# Fitting a nanobody to an Hpt domain

The starting design is a nanobody that sits against helices and a short loop of an Hpt domain-containing protein from Acidaminococcaceae. All structures and binding outcomes here are computed, not measured.

Target sequence: MLSMESLKEYGVKTNEGLARCCNMEAFYFKMITASVNDANFDKLGKALEAKDLKEAFEAAHALKGVAGNLALDPLYDAICEIVEPLRAGEDRDYTEAYKKVTDARDRLIAII

Starting nanobody: EVQLVESGGGLVQAGGSLRLSCVASGIDVSKNMLAWYRQPPGNERDWVATIFGDASNYADSVKGRFTVSRDNAKNTLYLQMNSLEPEDTATYYCWDWYTAIWGQGTLVTVSS

A model of the two together, with the target as the first chain:
């Protein structure tokens, strides 16, 4: 269940996220819940599978913006690890980086 | 189609003022939570201010110098920037929390 306590245990900078939402707790929780259902998680996975690095970058970059605005640090950090190599167009094995992203999302899902 | 278009950026001397505009279409500025962010050269986007209804909140670095407002008849978000400093140099973006849409940005350069 989402709470300020469970978010802090997950690793969210809750004070920063709340401030950006005019301290409206219910709205902040609604946006966090929406973020874990973002279509770009699946789009990123599919683009990496197809070796479409430009599509993968666009999906990862969109996720970075949402996670950053909500102060979801564990998810944001995992996304940052994948977004920079993709920005550079590096053809490498992204399996572990993508797993870190989906693991961070799944841990957040577990507290909703 | 949701679209946010920023304007009003330019070159200004330290101590000066600028007013940025963000014209929205596809959303109702009076009913959405909207924010200004800025991206200094070579850095990540930083939160600046948020407005929702009669509530607003600001990053500490801009409090007392910047004011977010809106004109509902024009479906437009404003950022009044006073007492500008060189560290305010950035591309300024508006953001809609409900749709997760960014504008394209307007560049502000503050010279000493």
């Amino acid at each position: 269940m989402l709470s300020m306590e469970s978010l802090k245990e997950y690793g969210v900078k809750t004070n920063e996220g709340l401030a950006r939402c005019c301290n409206m707790e219910a709205f902040y929780f609604k946006m966090i819940t929406a973020s874990v259902n973002d279509a770009n998680f699946d789009k990123l996975g599919k683009a990496l599978e197809a070796k479409d690095l430009k599509e993968a970058f666009e999906a990862a970059h969109a996720l970075k913006g949402v996670a950053g605005n909500l102060a979801l640090d564990p998810l944001y950090d995992a996304i940052c690890e994948i977004v920079e190599p993709l920005r550079a167009g590096e053809d490498r094995d992204y399996t572990e980086a993508y797993k870190k992203v989906t693991d961070a999302r799944d841990r957040l899902i577990a507290i909703i | 189609e949701v679209q946010l278009v920023e304007s009003g950026g330019g070159l200004v001397q330290a101590g000066g003022s600028l007013r940025l505009s963000c014209v929205a279409s596809g959303i109702d500025v009076s009913k959405n939570m909207l924010a200004w962010y800025r991206q200094p050269p070579g850095n990540e986007r930083d939160w600046v201010a948020t407005i929702f209804g009669d509530a607003s909140n600001y990053a500490d670095s801009v409090k007392g110098r910047f004011t977010v407002s809106r004109d509902n008849a024009k479906n437009t978000l404003y950022l009044q920037m006073n007492s500008l400093e060189p560290e305010d140099t950035a591309t300024y973006y508006c953001w809609d929390w409900y749709t997760a849409i960014w504008g394209q940005g307007t560049l502000v350069t503050v010279s000493s």

Numbering runs sequentially along each chain, not by an antibody scheme.

From the binder's CDR1, Met33 rests on target Cys21 and Phe27. In CDR2, Thr50 and Asn57 hydrogen-bond to the backbone of target Arg20 and Ala19, respectively. Both also touch the target's loop at Cys22, while Phe52 meets it at Met24. From CDR3, Trp95 lies against target Asn69, and Trp97 spans target Arg20, Cys21, Phe27, Asn69 and Leu70.

The framework contributes too: Tyr37 hydrogen-bonds to target Asn69, Trp102 touches that same residue, Trp47 covers target Ala19 and Arg20, and Glu44 forms a salt bridge with target Lys64.

## S56T/Y98Q

Problem: What happens when S56T adds a methyl group in CDR2 and Y98Q trades a ring for an amide in CDR3?

Solution: The modelled interaction gets stronger, and this mutant becomes the current lead. Tyr98 has no steady partner, whereas Gln98 lies against target Phe27. Position 56 only grazes target Cys22 either way, so glutamine is the likelier contributor, though neither mutation is tested alone.

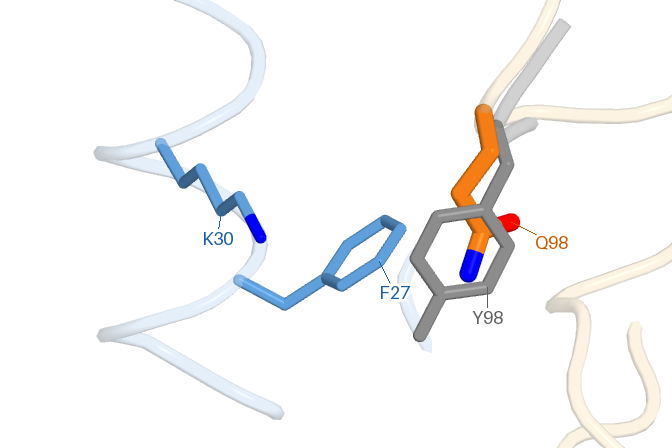
Y98Q near target Phe27 and Lys30, with the old side chain gray, the new one orange and target residues blue. Only one of the repeated predictions is pictured each time, with dashes for its possible hydrogen bonds; the text counts only contacts that most of the models share.

## M33F/W97F

Problem: Can phenylalanine serve at both positions facing target Cys21 and Phe27?

Solution: M33F/W97F weakens the modelled interaction, so the current lead stays. Phe33 exchanges target Cys21 for Met24, while the smaller ring at 97 gains target Met31 but loses Asn69 and Leu70. Either mutation could be responsible.

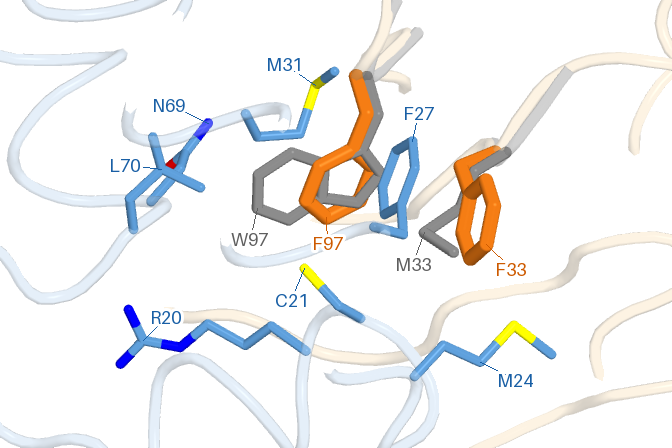
W97F and M33F among target Arg20, Cys21, Met24, Phe27 and Leu70.

## M33Q/T56S

Problem: How about polar glutamine at 33, with serine restored at 56?

Solution: With M33Q/T56S, the modelled interaction is far weaker. Gln33 keeps target Phe27 but loses Cys21, and position 56 still skims target Cys22. An amide probably suits this nonpolar patch less well than methionine does.

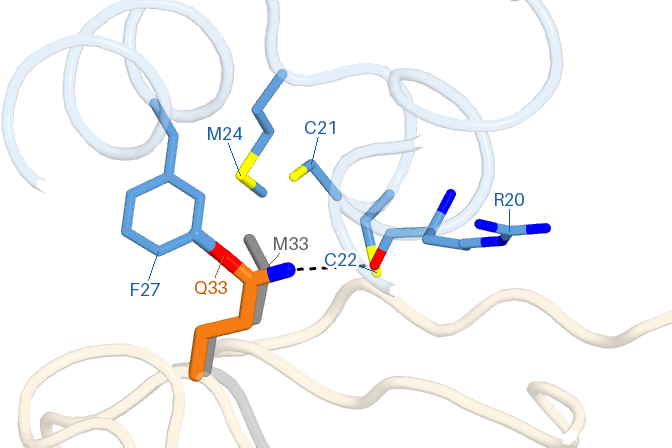
M33Q beside target Cys21, Met24 and Phe27.

## M33F/T50R/F52V/W95Q

Problem: Suppose positions 33 and 50 grow while 52 and 95 shrink. What follows?

Solution: The modelled interaction becomes much weaker, and no reliable pose emerges. Former contacts with target Arg20, Cys21, Met24 and Asn69 are all at stake, but the loss cannot be traced to one mutation.

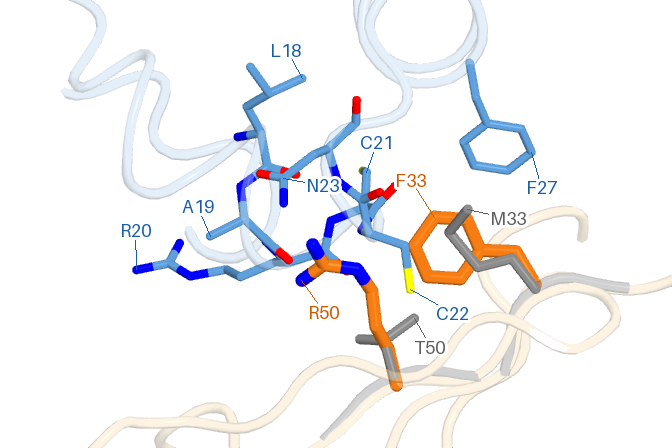
T50R and M33F, laid onto the current lead's pose, near target Arg20, Cys21, Cys22 and Phe27.

## M33I/T50I/I51L/T56S

Problem: Do branched hydrocarbon side chains at 33, 50 and 51 suit the site, alongside serine at 56?

Solution: This mutant gives a far weaker modelled interaction and cannot be placed with confidence. Isoleucine lacks the hydroxyl of Thr50, so losing the hydrogen bond to target Arg20 is one possible cause.

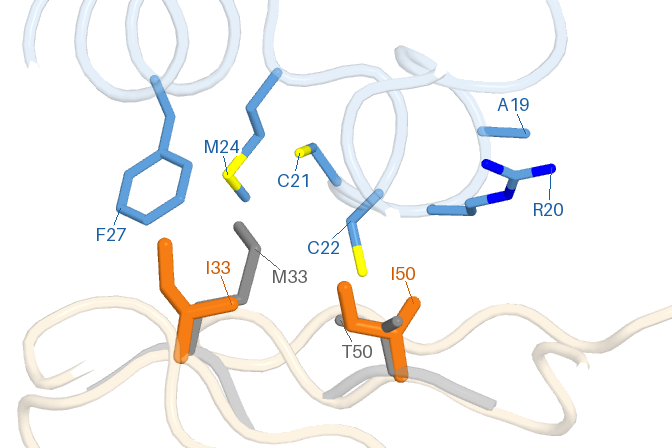
M33I and T50I, superimposed on the current lead's pose, beside target Arg20, Cys21, Cys22 and Phe27.

## M33W/T50D/I51L/A55M

Problem: What comes of tryptophan at 33, an acid at 50, and new side chains at 51 and 55 beside target Cys22?

Solution: The modelled interaction weakens sharply, leaving the pose uncertain. Aspartate might seem a partner for target Arg20, but Thr50 bonds to that residue's backbone, not its charged tip. Added bulk at 33 or 55 may also interfere.

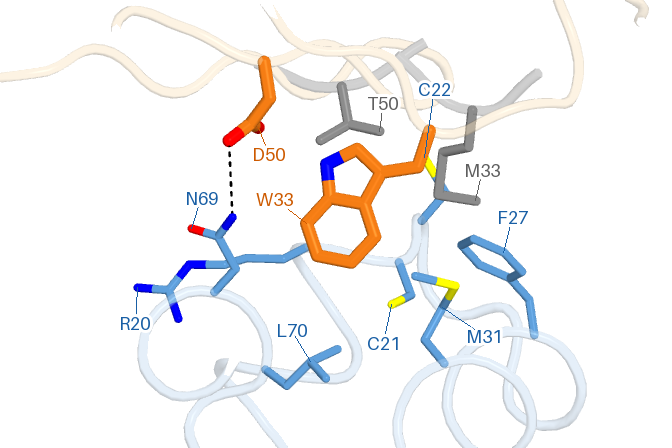
M33W and T50D with target Arg20, Cys21, Cys22 and Phe27.

## T50S/I51S/N57L/W95F

Problem: Serine keeps a hydroxyl at 50. How does it fare with I51S, N57L and W95F?

Solution: A much weaker modelled interaction results, without a dependable pose. Leucine's side chain cannot hydrogen-bond to target Ala19 as Asn57 does, which may matter, as may the smaller ring facing target Asn69.

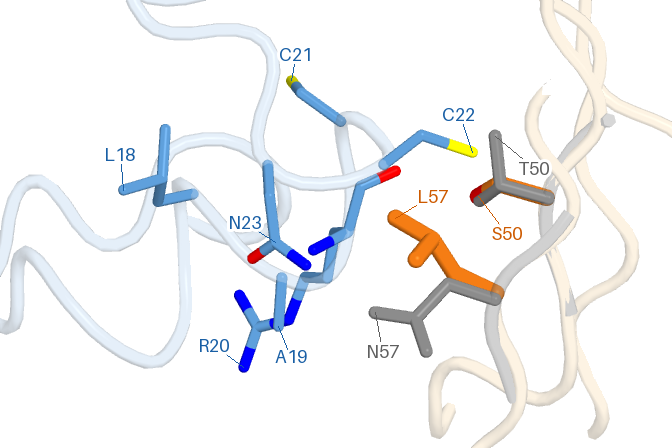
N57L and T50S, overlaid on the current lead's pose, near target Ala19, Arg20 and Cys22.

## T50P/A100Q

Problem: What does proline at 50 do, paired with glutamine at the fringe of the CDR3 contact?

Solution: T50P/A100Q makes the modelled interaction far weaker, and the nanobody shifts. Pro50 touches target Cys22 and Met24 but makes no bond to Arg20. The framework loses its hydrogen bond to target Asn69 and its salt bridge to Lys64. Position 100 merely brushes target Asn69 instead of Val66, making proline the likelier cause.

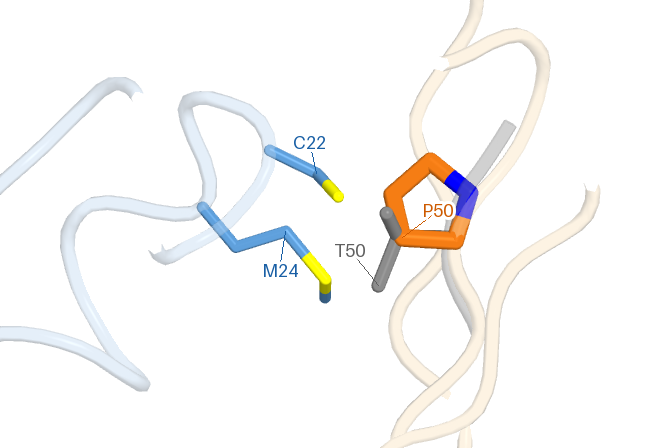
T50P by target Cys22 and Met24, with the old binder laid onto the new pose.

## F52H/A55V

Problem: How does the target's loop receive histidine at 52 and valine at 55?

Solution: The modelled interaction is essentially unchanged, and F52H/A55V is not carried forward. His52 touches target Met24 as phenylalanine does. Val55 keeps alanine's contact with target Cys22 and adds Met24, so extra contact need not bring a predicted gain.

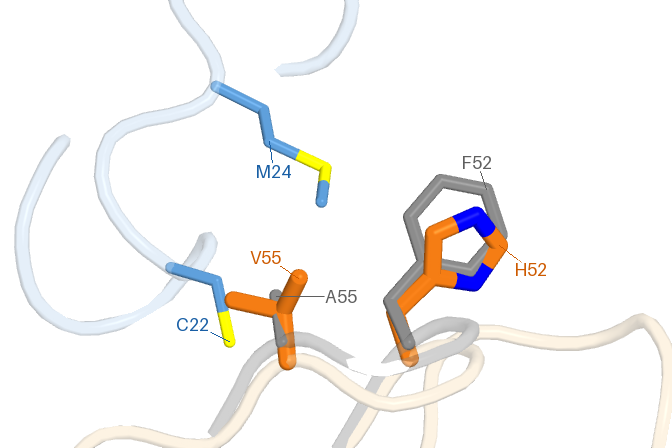
A55V and F52H against target Cys22 and Met24.

## T50V/Q98M

Problem: Valine resembles threonine in shape, as methionine does glutamine. Does polarity matter at 50 and 98?

Solution: T50V/Q98M greatly weakens the modelled interaction. Val50 still touches target Arg20 and Cys22, but its hydrogen bond is gone, and binder Asn57 slips off Cys22. Met98 keeps target Phe27. The missing hydroxyl is a plausible cause, even though binder Trp97 gains its own bond to the Arg20 backbone.

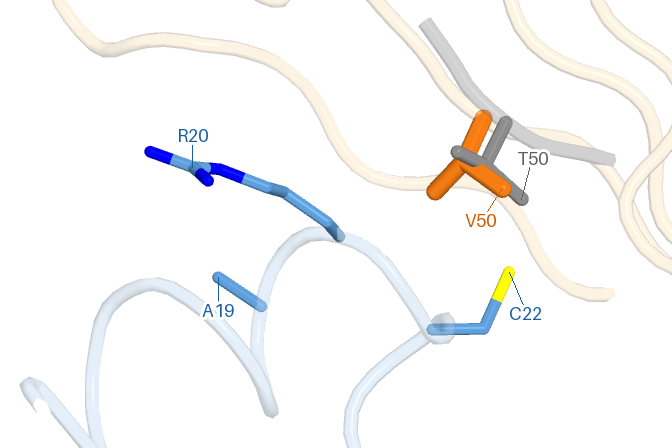
T50V beside target Ala19, Arg20 and Cys22.

## M33F/A55V/W97F/Q98E

Problem: What if the phenylalanine pair returns with valine at 55 and an acid at 98?

Solution: The modelled interaction ends up far weaker. Phe33 and Val55 spread over the target's loop, and Glu98 trades target Phe27 for a salt bridge with Lys30. Phe97 again loses target Asn69 and Leu70. The new contacts apparently do not repay the losses.

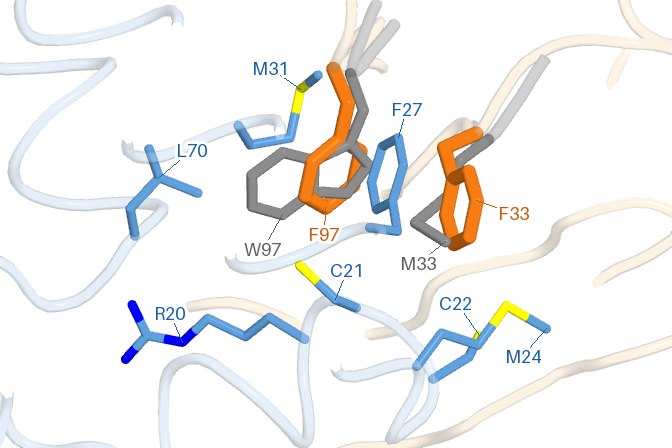
W97F and M33F amid target Cys21, Cys22, Met24, Phe27 and Leu70.

## M33L/F52Y/A55V/W95F

Problem: Each of these mutations is chemically conservative. What is their combined effect?

Solution: Together they leave the modelled interaction much weaker, with no trustworthy pose. Small shape changes against target Cys21, Cys22, Met24 and Asn69 may add up, but there are no reliable contacts to confirm this.

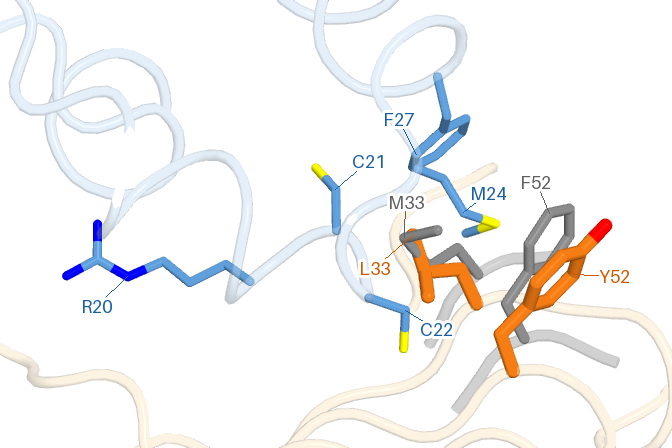
M33L and F52Y near target Cys21, Met24 and Phe27.

## T56S/W95M

Problem: Can flexible methionine replace Trp95 in CDR3, with serine back at 56?

Solution: The modelled interaction gets far weaker with T56S/W95M. Met95 hardly reaches target Asn69, and binder Trp102 loses that residue too. Position 56 remains marginal, suggesting that the broad ring of Trp95 both covers Asn69 and helps seat the nearby framework.

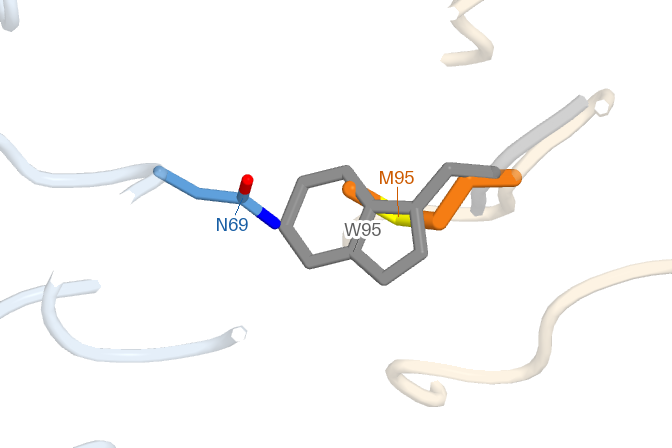
W95M next to target Asn69.

## F52W/A55L/T56D/Q98W

Problem: What do larger side chains at 52, 55 and 98 bring, together with aspartate at 56?

Solution: They bring a much weaker modelled interaction. Trp52 adds target Phe27, Leu55 adds target Met24, and Asp56 and Trp98 keep their predecessors' partners. These contacts do not explain the drop.

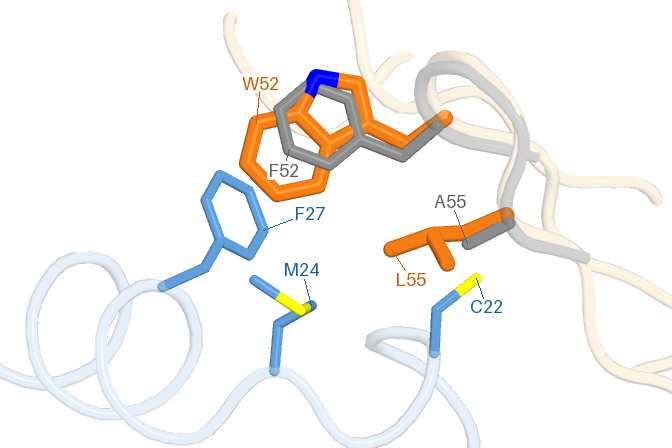
A55L and F52W with target Cys22, Met24 and Phe27.

## F52E/A55G/T56S/W95F

Problem: And if 52 becomes acidic while 55, 56 and 95 are trimmed?

Solution: Here the modelled interaction weakens greatly. Glu52 sets a charge beside nonpolar target Met24, and Gly55 scarcely meets target Cys22. Like methionine before it, Phe95 only grazes target Asn69, and binder Trp102 again loses that contact.

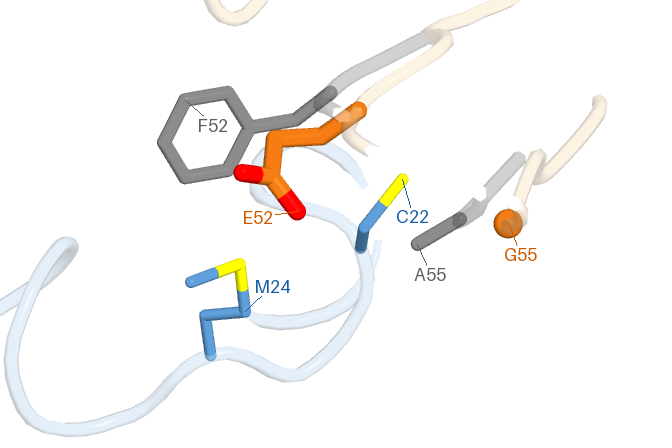
F52E and A55G facing target Cys22 and Met24.

## K31E/N32H/W97F/T99S

Problem: What happens when W97F joins mutations at 31 and 32 in CDR1 and 99 in CDR3, positions without steady target contact?

Solution: The modelled interaction grows stronger, and all four mutations enter the current lead. Phe97 keeps target Arg20, Cys21 and Leu70 while releasing Phe27 and Asn69. Binder Phe52 now reaches target Phe27, and Gln98 adds target Met31.

Glu31, His32 and Ser99 have no lasting partners, so any contribution from them is probably indirect. The earlier W97F mutants also replace Met33 and lose Leu70, which suggests that context matters, but no single mutation can take the credit.

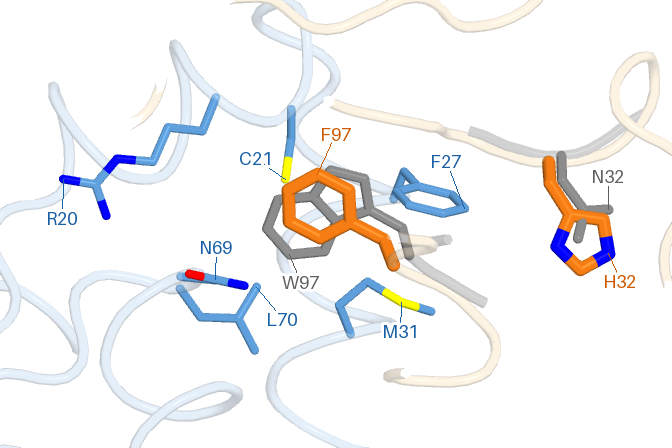
W97F and N32H with target Arg20, Cys21, Phe27, Met31 and Leu70.

## F52L/F97D

Problem: Can leucine at 52 and aspartate at 97 stand in for the aromatic rings?

Solution: F52L/F97D yields a far weaker modelled interaction and no convincing pose, so it is set aside. A charge near target Cys21 and Leu70 is probably costly, and leucine may cover target Met24 and Phe27 less well.

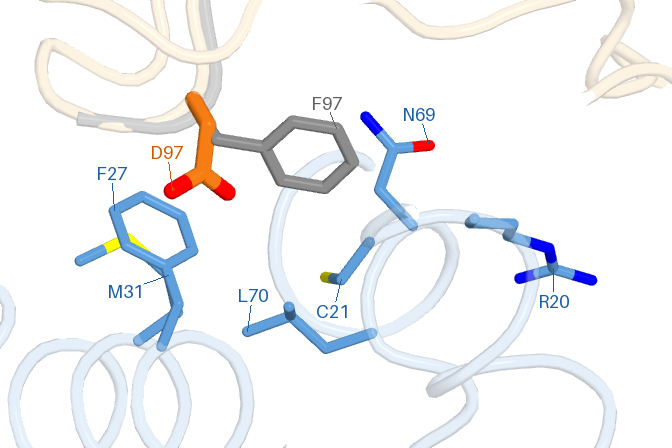
F97D, placed on the current lead's pose, near target Arg20, Cys21, Phe27 and Leu70.

## What this target wants

The best design overall carries K31E/N32H/S56T/W97F/Y98Q/T99S. Its modelled interaction is far stronger than the starting design's, and its interface is predicted with confidence.

Final sequence: EVQLVESGGGLVQAGGSLRLSCVASGIDVSEHMLAWYRQPPGNERDWVATIFGDATNYADSVKGRFTVSRDNAKNTLYLQMNSLEPEDTATYYCWDFQSAIWGQGTLVTVSS

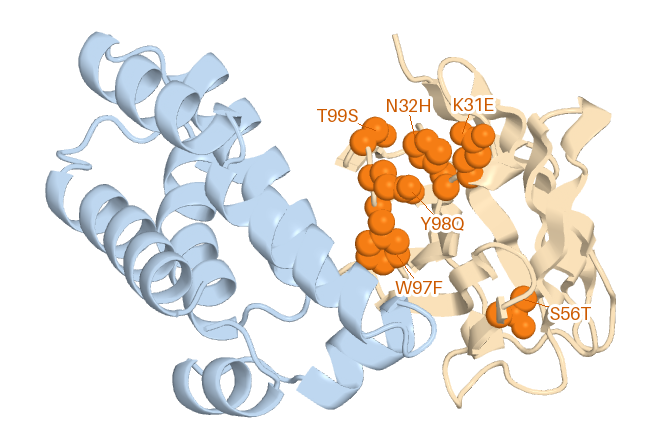
The whole final complex, with the target pale blue, the binder pale orange and side chains that differ from the start as orange spheres.

The predictions favor compact polar side chains, Thr50 and Asn57, that hydrogen-bond to the target backbone at Arg20 and Ala19. They also favor flexible, nonpolar Met33 against target Cys21 and Phe27, and broad Trp95 against target Val66 and Asn69. Every mutant altering 33, 50 or 95 fares worse, though each carries other mutations too. Framework Tyr37, Glu44, Trp47 and Trp102 complete the interface and are never mutated.

Position 97 appears to want an aromatic ring that reaches target Leu70, with Gln98 nearby on target Phe27 and Met31. Along the target's loop, a modest ring at 52 and alanine or valine at 55 are accommodated.

The predictions argue against removing the backbone hydrogen bonds, shrinking Trp95, placing charges against nonpolar patches, or adding bulk merely to touch more of the target.